Nanobody designs against ThiS

The target is the bacterial thiamine biosynthesis protein ThiS.

Target sequence: MRVIVNGEQREVSAASVDALLAELDYEGSHFAIALNYDVVPKSRWAETRLKAGDEIEIITPRQGG

Starting nanobody, numbered sequentially along the chain: QVQLQESGGGLVQPGGSLRLSCAASGDVDSIEVMGWYRQSPGKQRELVATILLGPGPDHVYSVKGRFTISRENAKNAWYLQMNSLKPEDTGVYYCHALTRNDEQSWGQGTQVTVSS

Folding the sequences together gives this model.
Amino acid sequence: MRVIVNGEQREVSAASVDALLAELDYEGSHFAIALNYDVVPKSRWAETRLKAGDEIEIITPRQGG
Amino acid sequence: QVQLQESGGGLVQPGGSLRLSCAASGDVDSIEVMGWYRQSPGKQRELVATILLGPGPDHVYSVKGRFTISRENAKNAWYLQMNSLKPEDTGVYYCHALTRNDEQSWGQGTQVTVSS
């Protein structure tokens, strides 16, 4: 599906927030995640589903890698 | 629990600036994420800016470049600086906190009105 991650369009296979973090190779859990302009608590990452056109902001001390 | 109170809202002309303050009390040391949201008439509440508190440096995200979030070191207050305000910025602004235990807290809101 096509989503917007940190302002850029991306094609992703992940269907949930936690799966997206794994697909994009984010390690650990020290992140803040906003989905469609709303922060998603960590306890809800696995159950929070993604759909085409979703906007995700991943706020992290570490950039890509 | 964390309790939040906003202040600094009001009426401002287009192009003006306004600084909102959020005061936090209770278990403020548990806060990991600080934020500001707004709710425009007829719309859903949406994130404006947020800070991820680090063990080291903080990491800041702001939806609009005209808005800047900052905080006190003691985790008991944070601010939203709003510059170059436009009528579409009118709404109720809420401060927000998320703790390391995934508990969310919200302020009661402060009205910002940008009117020509």

All structures and effects on binding described here are computed estimates, and none has been tested experimentally.

The first design has leucine in place of Thr50 in CDR2 and aspartate in place of Arg100 in CDR3. Predicted affinity rises. Thr50 only grazes the target's Ile59, whereas leucine rests against both Ala32 and Ile59 on the target's strands. A longer, nonpolar side chain plausibly suits this hydrophobic patch. Neither residue at 100 makes a steady contact, though the charge reversal may still contribute. This design becomes the current lead.

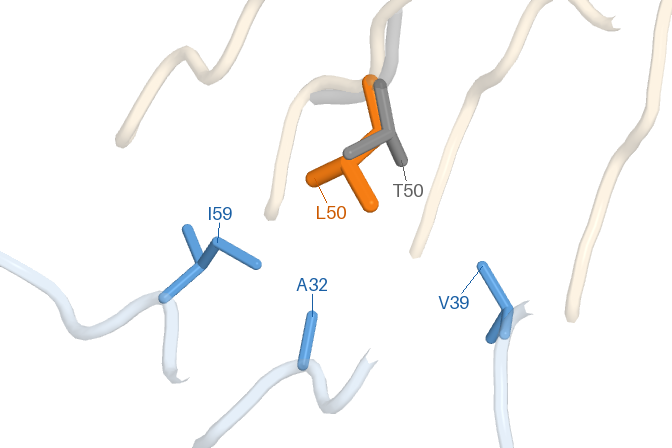
Leucine in place of Thr50 near target Ala32, Val39 and Ile59, with the old side chain gray, the new one orange and target residues blue. The close-ups each come from a single predicted structure, whose polar contacts are dashed; some don't hold up in repeat predictions, and the text doesn't count them.

The next design puts threonine in place of Leu50 and, in CDR3, aspartate in place of Thr99 and histidine in place of Gln104. The result is a large predicted loss, with no reliable binding geometry. Leu50 had covered the target's Ala32 and Ile59, while Thr99 had no steady partner. The starting nanobody docks with Thr50, so that reversal is unlikely to be the whole cause. The current lead stays.

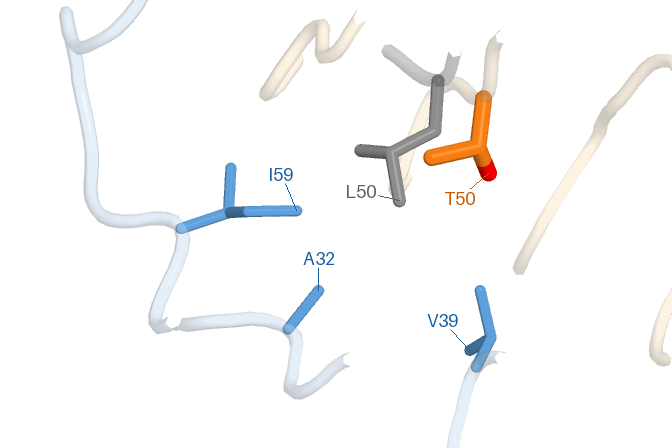
Threonine in place of Leu50, with target Ala32, Val39 and Ile59.

With valine in place of Leu52 in CDR2 and tyrosine in place of Gln104, predicted affinity falls sharply and the docking is uncertain. Leu52 nestles among the target's His30, Phe31, Ala32 and Ile59, a span that the shorter valine may not cover. The tyrosine could also be responsible, and both edits are dropped.

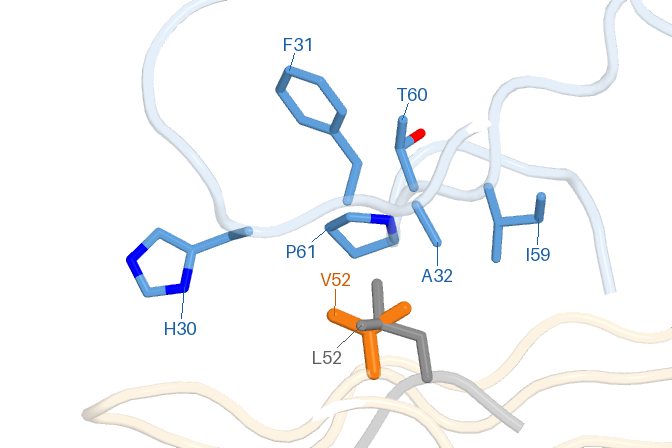
Valine in place of Leu52, with target His30 to Ala32 and Ile59 to Pro61.

Another design has methionine in place of Leu52, methionine in place of His59, also in CDR2, and tryptophan in place of Asp102 in CDR3. It is predicted to bind much more weakly, without a dependable model of the complex. In the current lead, His59 lies along the target's Thr60 and Pro61, and Asp102 hydrogen-bonds to the backbone of target Lys42 and Ser43 and to Ser43's side chain. Bulky tryptophan is unlikely to reproduce those bonds, but its share of the loss is unknown. No edit is kept.

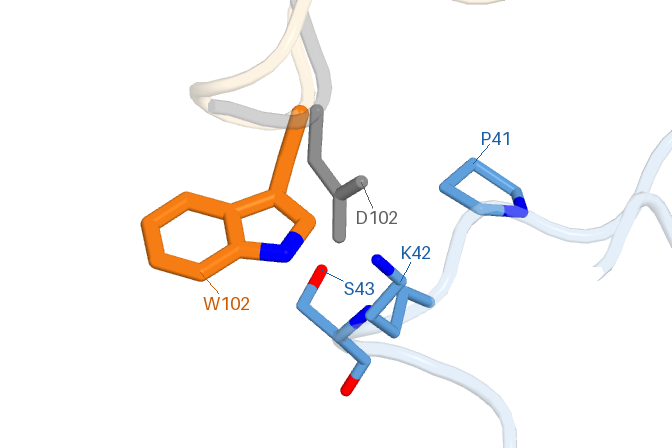
Tryptophan in place of Asp102 beside target Pro41, Lys42 and Ser43, with the variant laid onto the earlier pose.

Next come phenylalanine in place of Leu50, glycine in place of Leu52 and, in CDR3, aspartate in place of Leu98. The predicted effect is strongly negative, and no convincing complex emerges. These leucines all meet nonpolar target surface: the first two share Ala32 and Ile59, and Leu98 touches Pro41. Adding a ring, removing a side chain and introducing a charge could each disturb that fit. The current lead is unchanged.

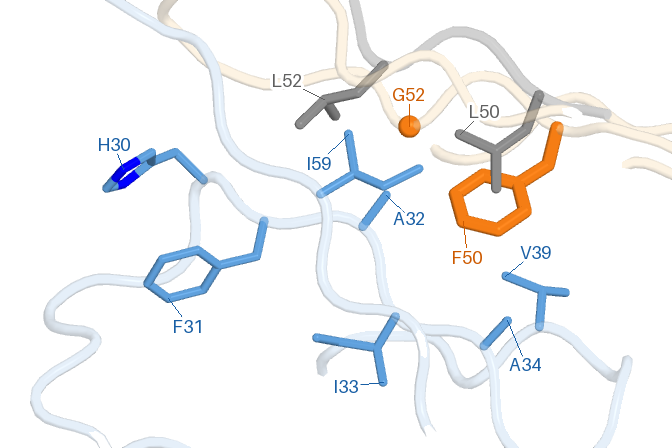
Phenylalanine in place of Leu50 and glycine in place of Leu52, with target His30 to Ala34, Val39 and Ile59.

A design with arginine in place of Glu32 in CDR1, plus valine in place of Leu53 and isoleucine in place of Pro55 in CDR2, leaves predicted affinity about level. Glu32 forms a salt bridge with the target's Lys42 and a hydrogen bond with its His30; arginine instead bonds to the backbone of target Phe31. Binder positions 53 and 55 lose their hold on His30. Either the new bond compensates or the old contacts matter little, and the current lead stays.

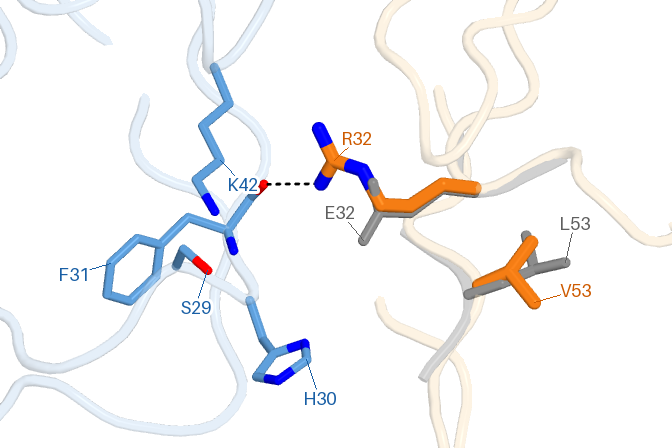
Arginine in place of Glu32 and valine in place of Leu53, with target Ser29, His30, Phe31 and Lys42.

Tyrosine in place of Glu32, tyrosine in place of Pro57 in CDR2 and alanine in place of Asp102 together give a large predicted loss. Tyr57 reaches the target's Gln63, but Tyr32 only brushes His30, Phe31 and Lys42, and Ala102 cannot make aspartate's side-chain hydrogen bonds. Losing polar contacts at both 32 and 102 probably outweighs the added contact. The design is set aside.

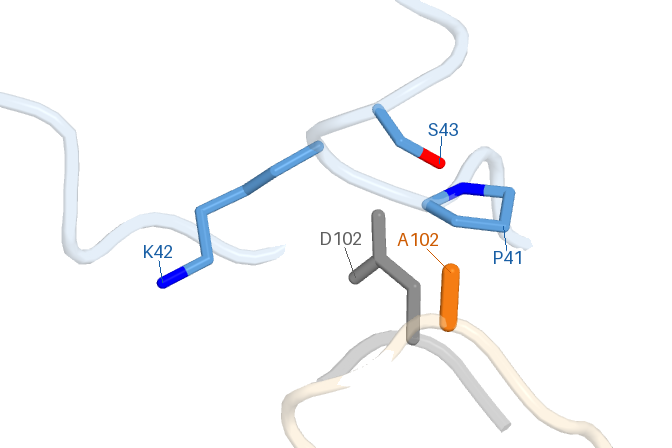
Alanine in place of Asp102, with target Pro41, Lys42 and Ser43.

The following design has leucine in place of Pro57, serine in place of His59 and, in CDR3, leucine in place of His96. It is predicted to bind more tightly. Pro57 had no steady contact, whereas Leu57 lies along the target's Arg62, Gln63 and Gly64 and forms a backbone hydrogen bond with Arg62, as does the neighboring Asp58. Unlike proline, leucine has a backbone NH and more freedom to adjust, which may help. Ser59 bonds to the backbone of target Thr60 and touches Arg62, while position 96 still only skims target Val39. A closer fit to the target's C-terminal tail is the likely benefit, and all three edits enter the current lead.

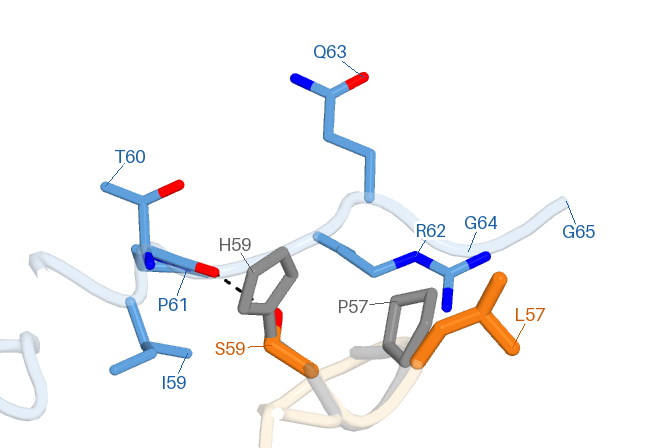
Serine in place of His59 and leucine in place of Pro57, with target Ile59 to Gly65.

With glutamine in place of Gly56 in CDR2, asparagine in place of Leu57 and phenylalanine in place of Asp102, predicted affinity falls steeply. The model cannot place the binder with confidence. Polar asparagine may be a poor substitute for leucine along the target's tail, and phenylalanine offers no side-chain hydrogen bond to target Ser43. These edits are discarded.

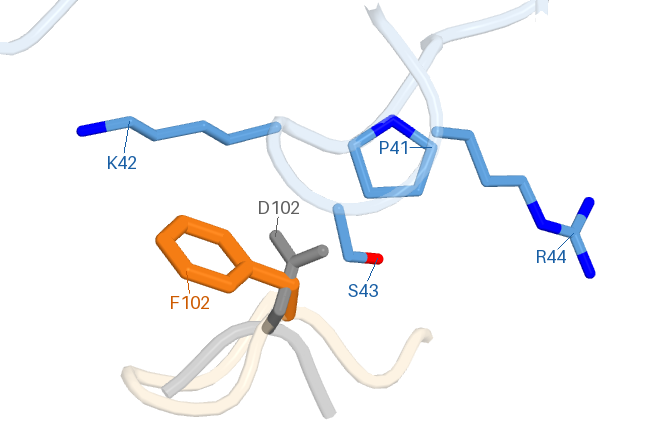
Phenylalanine in place of Asp102, with target Pro41 to Arg44.

Isoleucine in place of Val33 in CDR1 and phenylalanine in place of Gly54 in CDR2 yield a predicted loss. Both make firmer contact than before, Ile33 with the target's Ala32 and Phe54 with its His30. However, the binder's Glu32 and Leu52 lose their contacts with His30, suggesting that the new ring displaces existing interactions. The current lead stays.

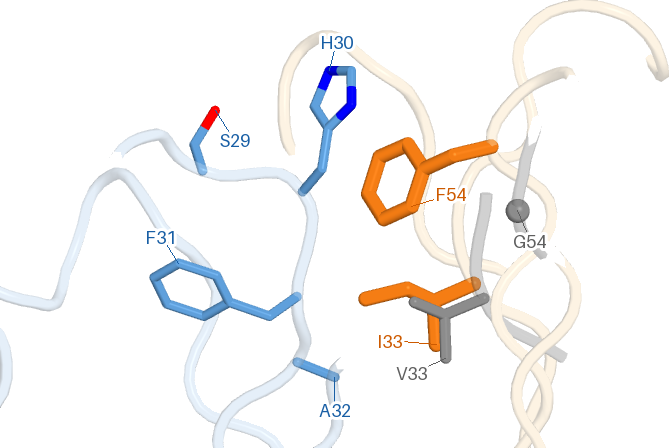
Phenylalanine in place of Gly54 and isoleucine in place of Val33, with target Ser29 to Ala32.

The next design combines glutamine in place of Glu32, leucine in place of Gly56 and proline in place of Asp102. The predicted effect is very negative, and the binding mode is unresolved. Glutamine lacks the charge for a salt bridge to target Lys42, leucine adds bulk near target Arg62 and Gly64, and proline removes the carboxylate facing target Ser43. Their effects cannot be separated, and none is retained.

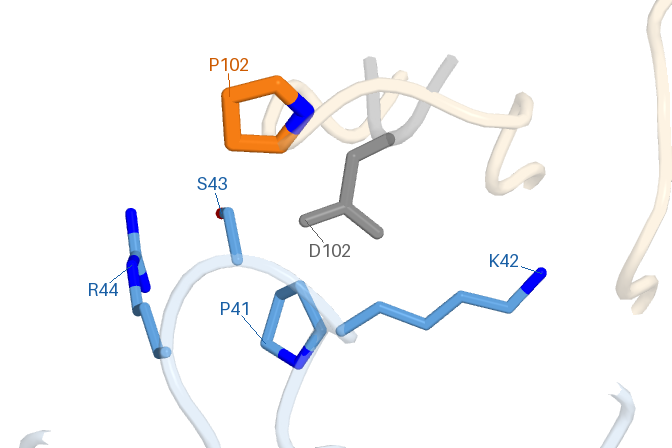
Proline in place of Asp102 beside target Pro41 to Arg44, with the variant laid onto the earlier pose.

With glycine in place of Asp58 in CDR2 and isoleucine in place of Leu98, the nanobody is predicted to bind more weakly. Ile98 leans on the target's Val39 instead of Pro41. Binder positions 57 and 58 both lose their backbone bonds to target Arg62, and Leu57 withdraws from Arg62 and Gln63. Glycine's flexibility may loosen this part of CDR2. The current lead is kept.

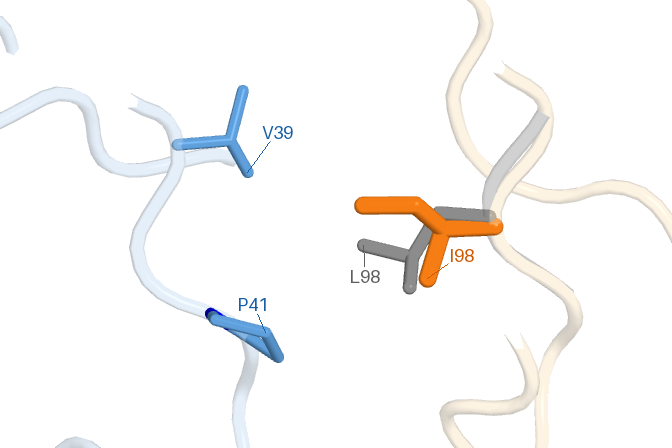
Isoleucine in place of Leu98, with target Val39 and Pro41.

Tyrosine in place of Leu50 and glycine in place of Leu98 bring a large predicted loss, with no trustworthy docked structure. Tyrosine may be too big for the space over the target's Ala32 and Ile59, and glycine has no side chain to cover target Pro41. Neither edit goes forward.

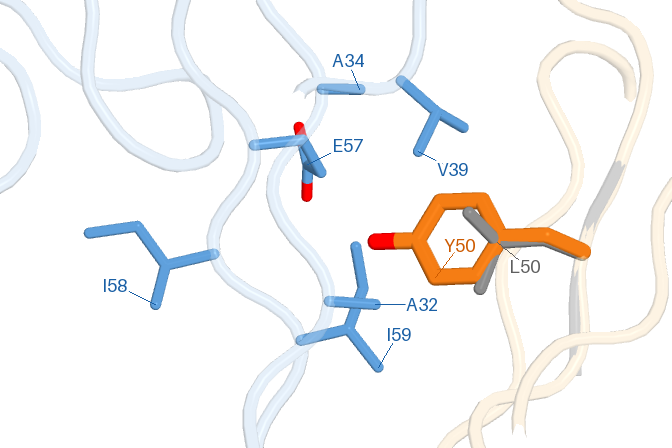
Tyrosine in place of Leu50 near target Ala32, Ala34, Val39 and Ile59, with the variant laid onto the earlier pose.

A further design has isoleucine in place of Val33, histidine in place of Leu96 and serine in place of Asp102. The predicted effect is positive. Ile33 sits against the target's Ala32, which valine only grazed, and His96 stays at the edge of target Val39. Ser102 keeps a hydrogen bond to the backbone of target Ser43 but gives up aspartate's contacts with Pro41 and Lys42. The binder's Gln104 regains Pro41, while Leu50 loses target Ile59. These mixed changes do not clearly explain the gain, though Ile33 appearing here suggests that Phe54 was the earlier liability. This becomes the current lead.

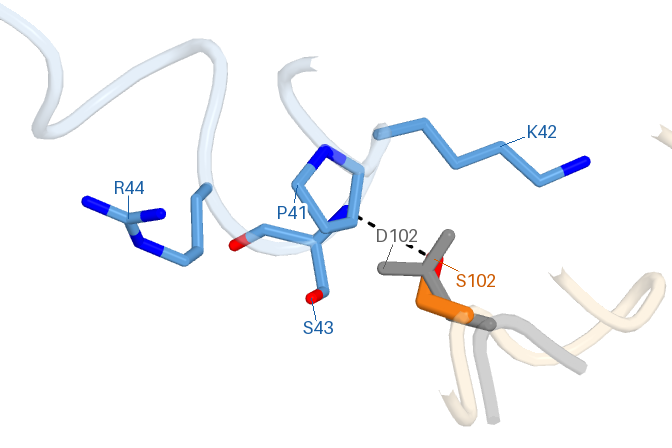
Serine in place of Asp102, with target Pro41 to Arg44.

With leucine in place of Ile33, isoleucine in place of Leu57 and aspartate in place of Ser102, predicted affinity falls. Asp102 recovers its hydrogen bonds to the target's Lys42 and Ser43. But Leu33 shifts from target Ala32 to Val39, Ile57 keeps only Arg62 of the tail, and the binder's Glu32 loses target His30. The position of a side chain's branch may matter even between isomers. The current lead stands.

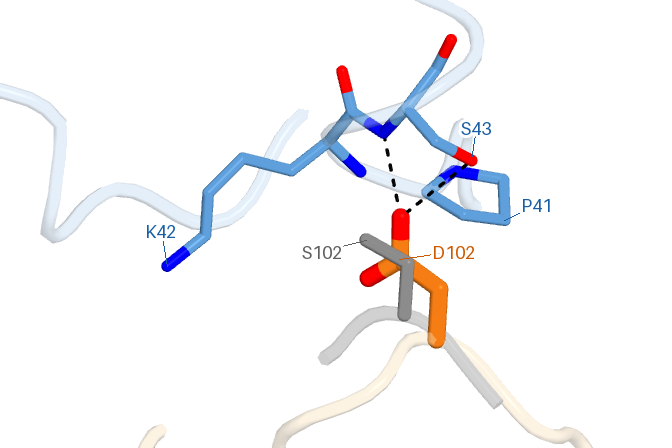
Aspartate in place of Ser102, with target Pro41, Lys42 and Ser43.

Next, tyrosine in place of Ser59 and glutamine in place of Asp100 produce a large predicted loss. Tyr59 spreads over the target's Thr60, Pro61 and Gln63 but lacks serine's bond to the Thr60 backbone. The binder's Leu52 also loses target Ile59, and Glu32 loses target His30, so the ring may push the binder out of register. Asp100 had been only marginally in touch with target Lys42, although removing its charge could matter too. Both edits are dropped.

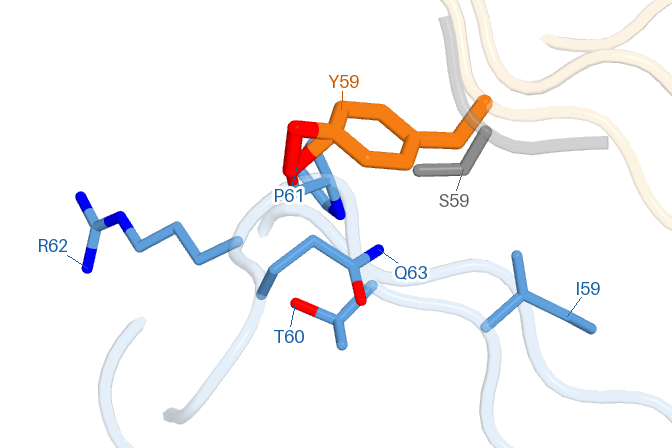
Tyrosine in place of Ser59, with target Ile59 to Gln63.

A design with histidine in place of Pro55, isoleucine in place of Gly56 and glycine in place of Ser102 is predicted to bind far more weakly. Its placement on the target is uncertain. Pro55 and Gly56 make only glancing contacts, so they may serve mainly to shape CDR2, and glycine at 102 removes the hydroxyl beside target Ser43. The current lead remains.

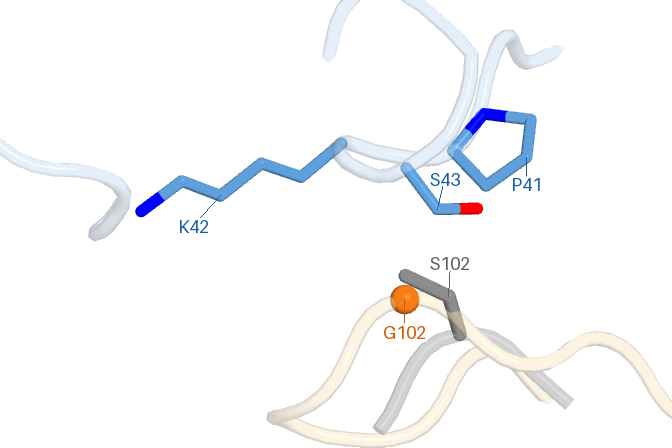
Glycine in place of Ser102, with target Pro41, Lys42 and Ser43.

For serine in place of Asp58 and isoleucine in place of Ser102, the predicted effect is negative. Position 58 stays in light contact with the target's Arg62. Ile102 leans against target Lys42 and loses the hydrogen bond to the Ser43 backbone, consistent with a preference for a small polar residue here. The edits are not kept.

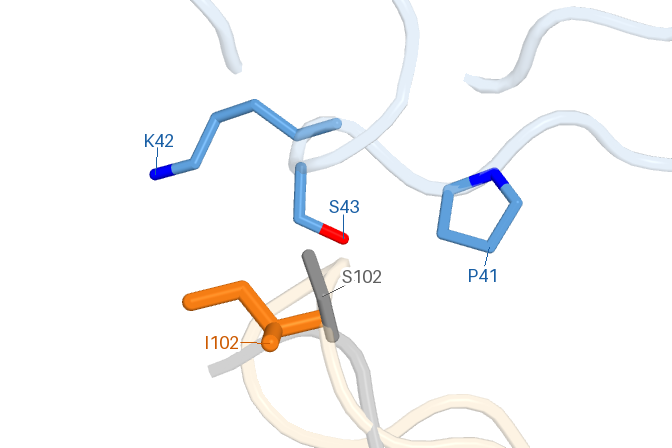
Isoleucine in place of Ser102, with target Pro41, Lys42 and Ser43.

Valine in place of Ile33, histidine in place of Ser59 and aspartate in place of Ser102 restore three starting residues. Predicted affinity falls sharply. Val33 retreats from the target's Ala32, and His59 lies over target Thr60 and Pro61 without serine's hydrogen bond. The binder's Leu52 loses Thr60, and Leu57 loses target Gly64. Asp102's restored bonds apparently do not make up for these changes, and the current lead holds.

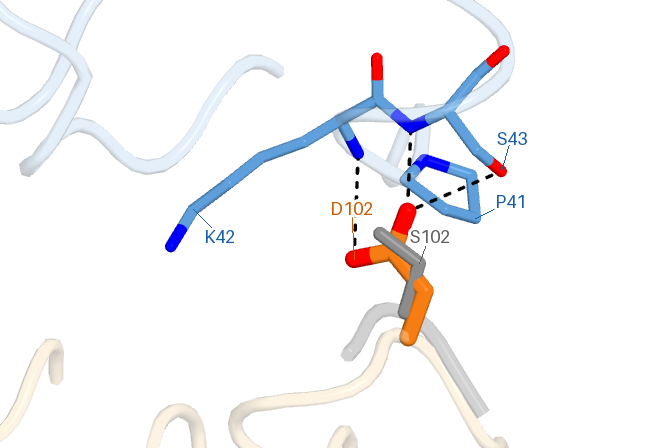
Aspartate in place of Ser102, with target Pro41, Lys42 and Ser43.

The best design overall is therefore the current lead, which carries Ile33, Leu50, Leu57, Ser59, Asp100 and Ser102. It shows a large predicted gain over the start and has a confidently modeled interface.

Final sequence: QVQLQESGGGLVQPGGSLRLSCAASGDVDSIEIMGWYRQSPGKQRELVALILLGPGLDSVYSVKGRFTISRENAKNAWYLQMNSLKPEDTGVYYCHALTDNSEQSWGQGTQVTVSS

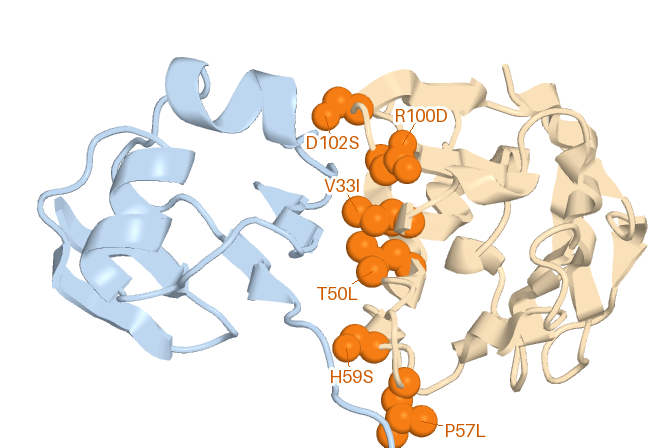
The final complex, with the target pale blue, the binder pale orange and side chains that differ from the start as orange spheres.

The predictions favor medium-sized aliphatic side chains on the target's hydrophobic patch: binder Ile33 and Leu50 against Ala32, and Leu52 spanning His30 to Ala32 and Ile59 to Pro61. Along the target's tail they favor binder Leu57 against Arg62 to Gly64, with a small serine at 59 bonding to the Thr60 backbone. In CDR3, they favor Leu98 and Gln104 against target Pro41 and a small hydrogen-bonding residue at 102 facing Ser43. Binder Glu32 pairs with target Lys42, though a design with arginine there fares similarly.

The framework also carries the modeled interface, although no edit probes it. The binder's Tyr37 hydrogen-bonds to target Asp38 and Val39, its Glu46, Leu47 and Val63 surround the target's Tyr37, and its Tyr61 rests on target Glu57 and Ile59.

Since every design changes several residues at once, the warnings rest on combinations. The predictions disfavor aromatic rings at binder positions 50, 54 and 59, replacing Leu52, Gly56, Asp58 or Leu98, and nonpolar residues or glycine at 102.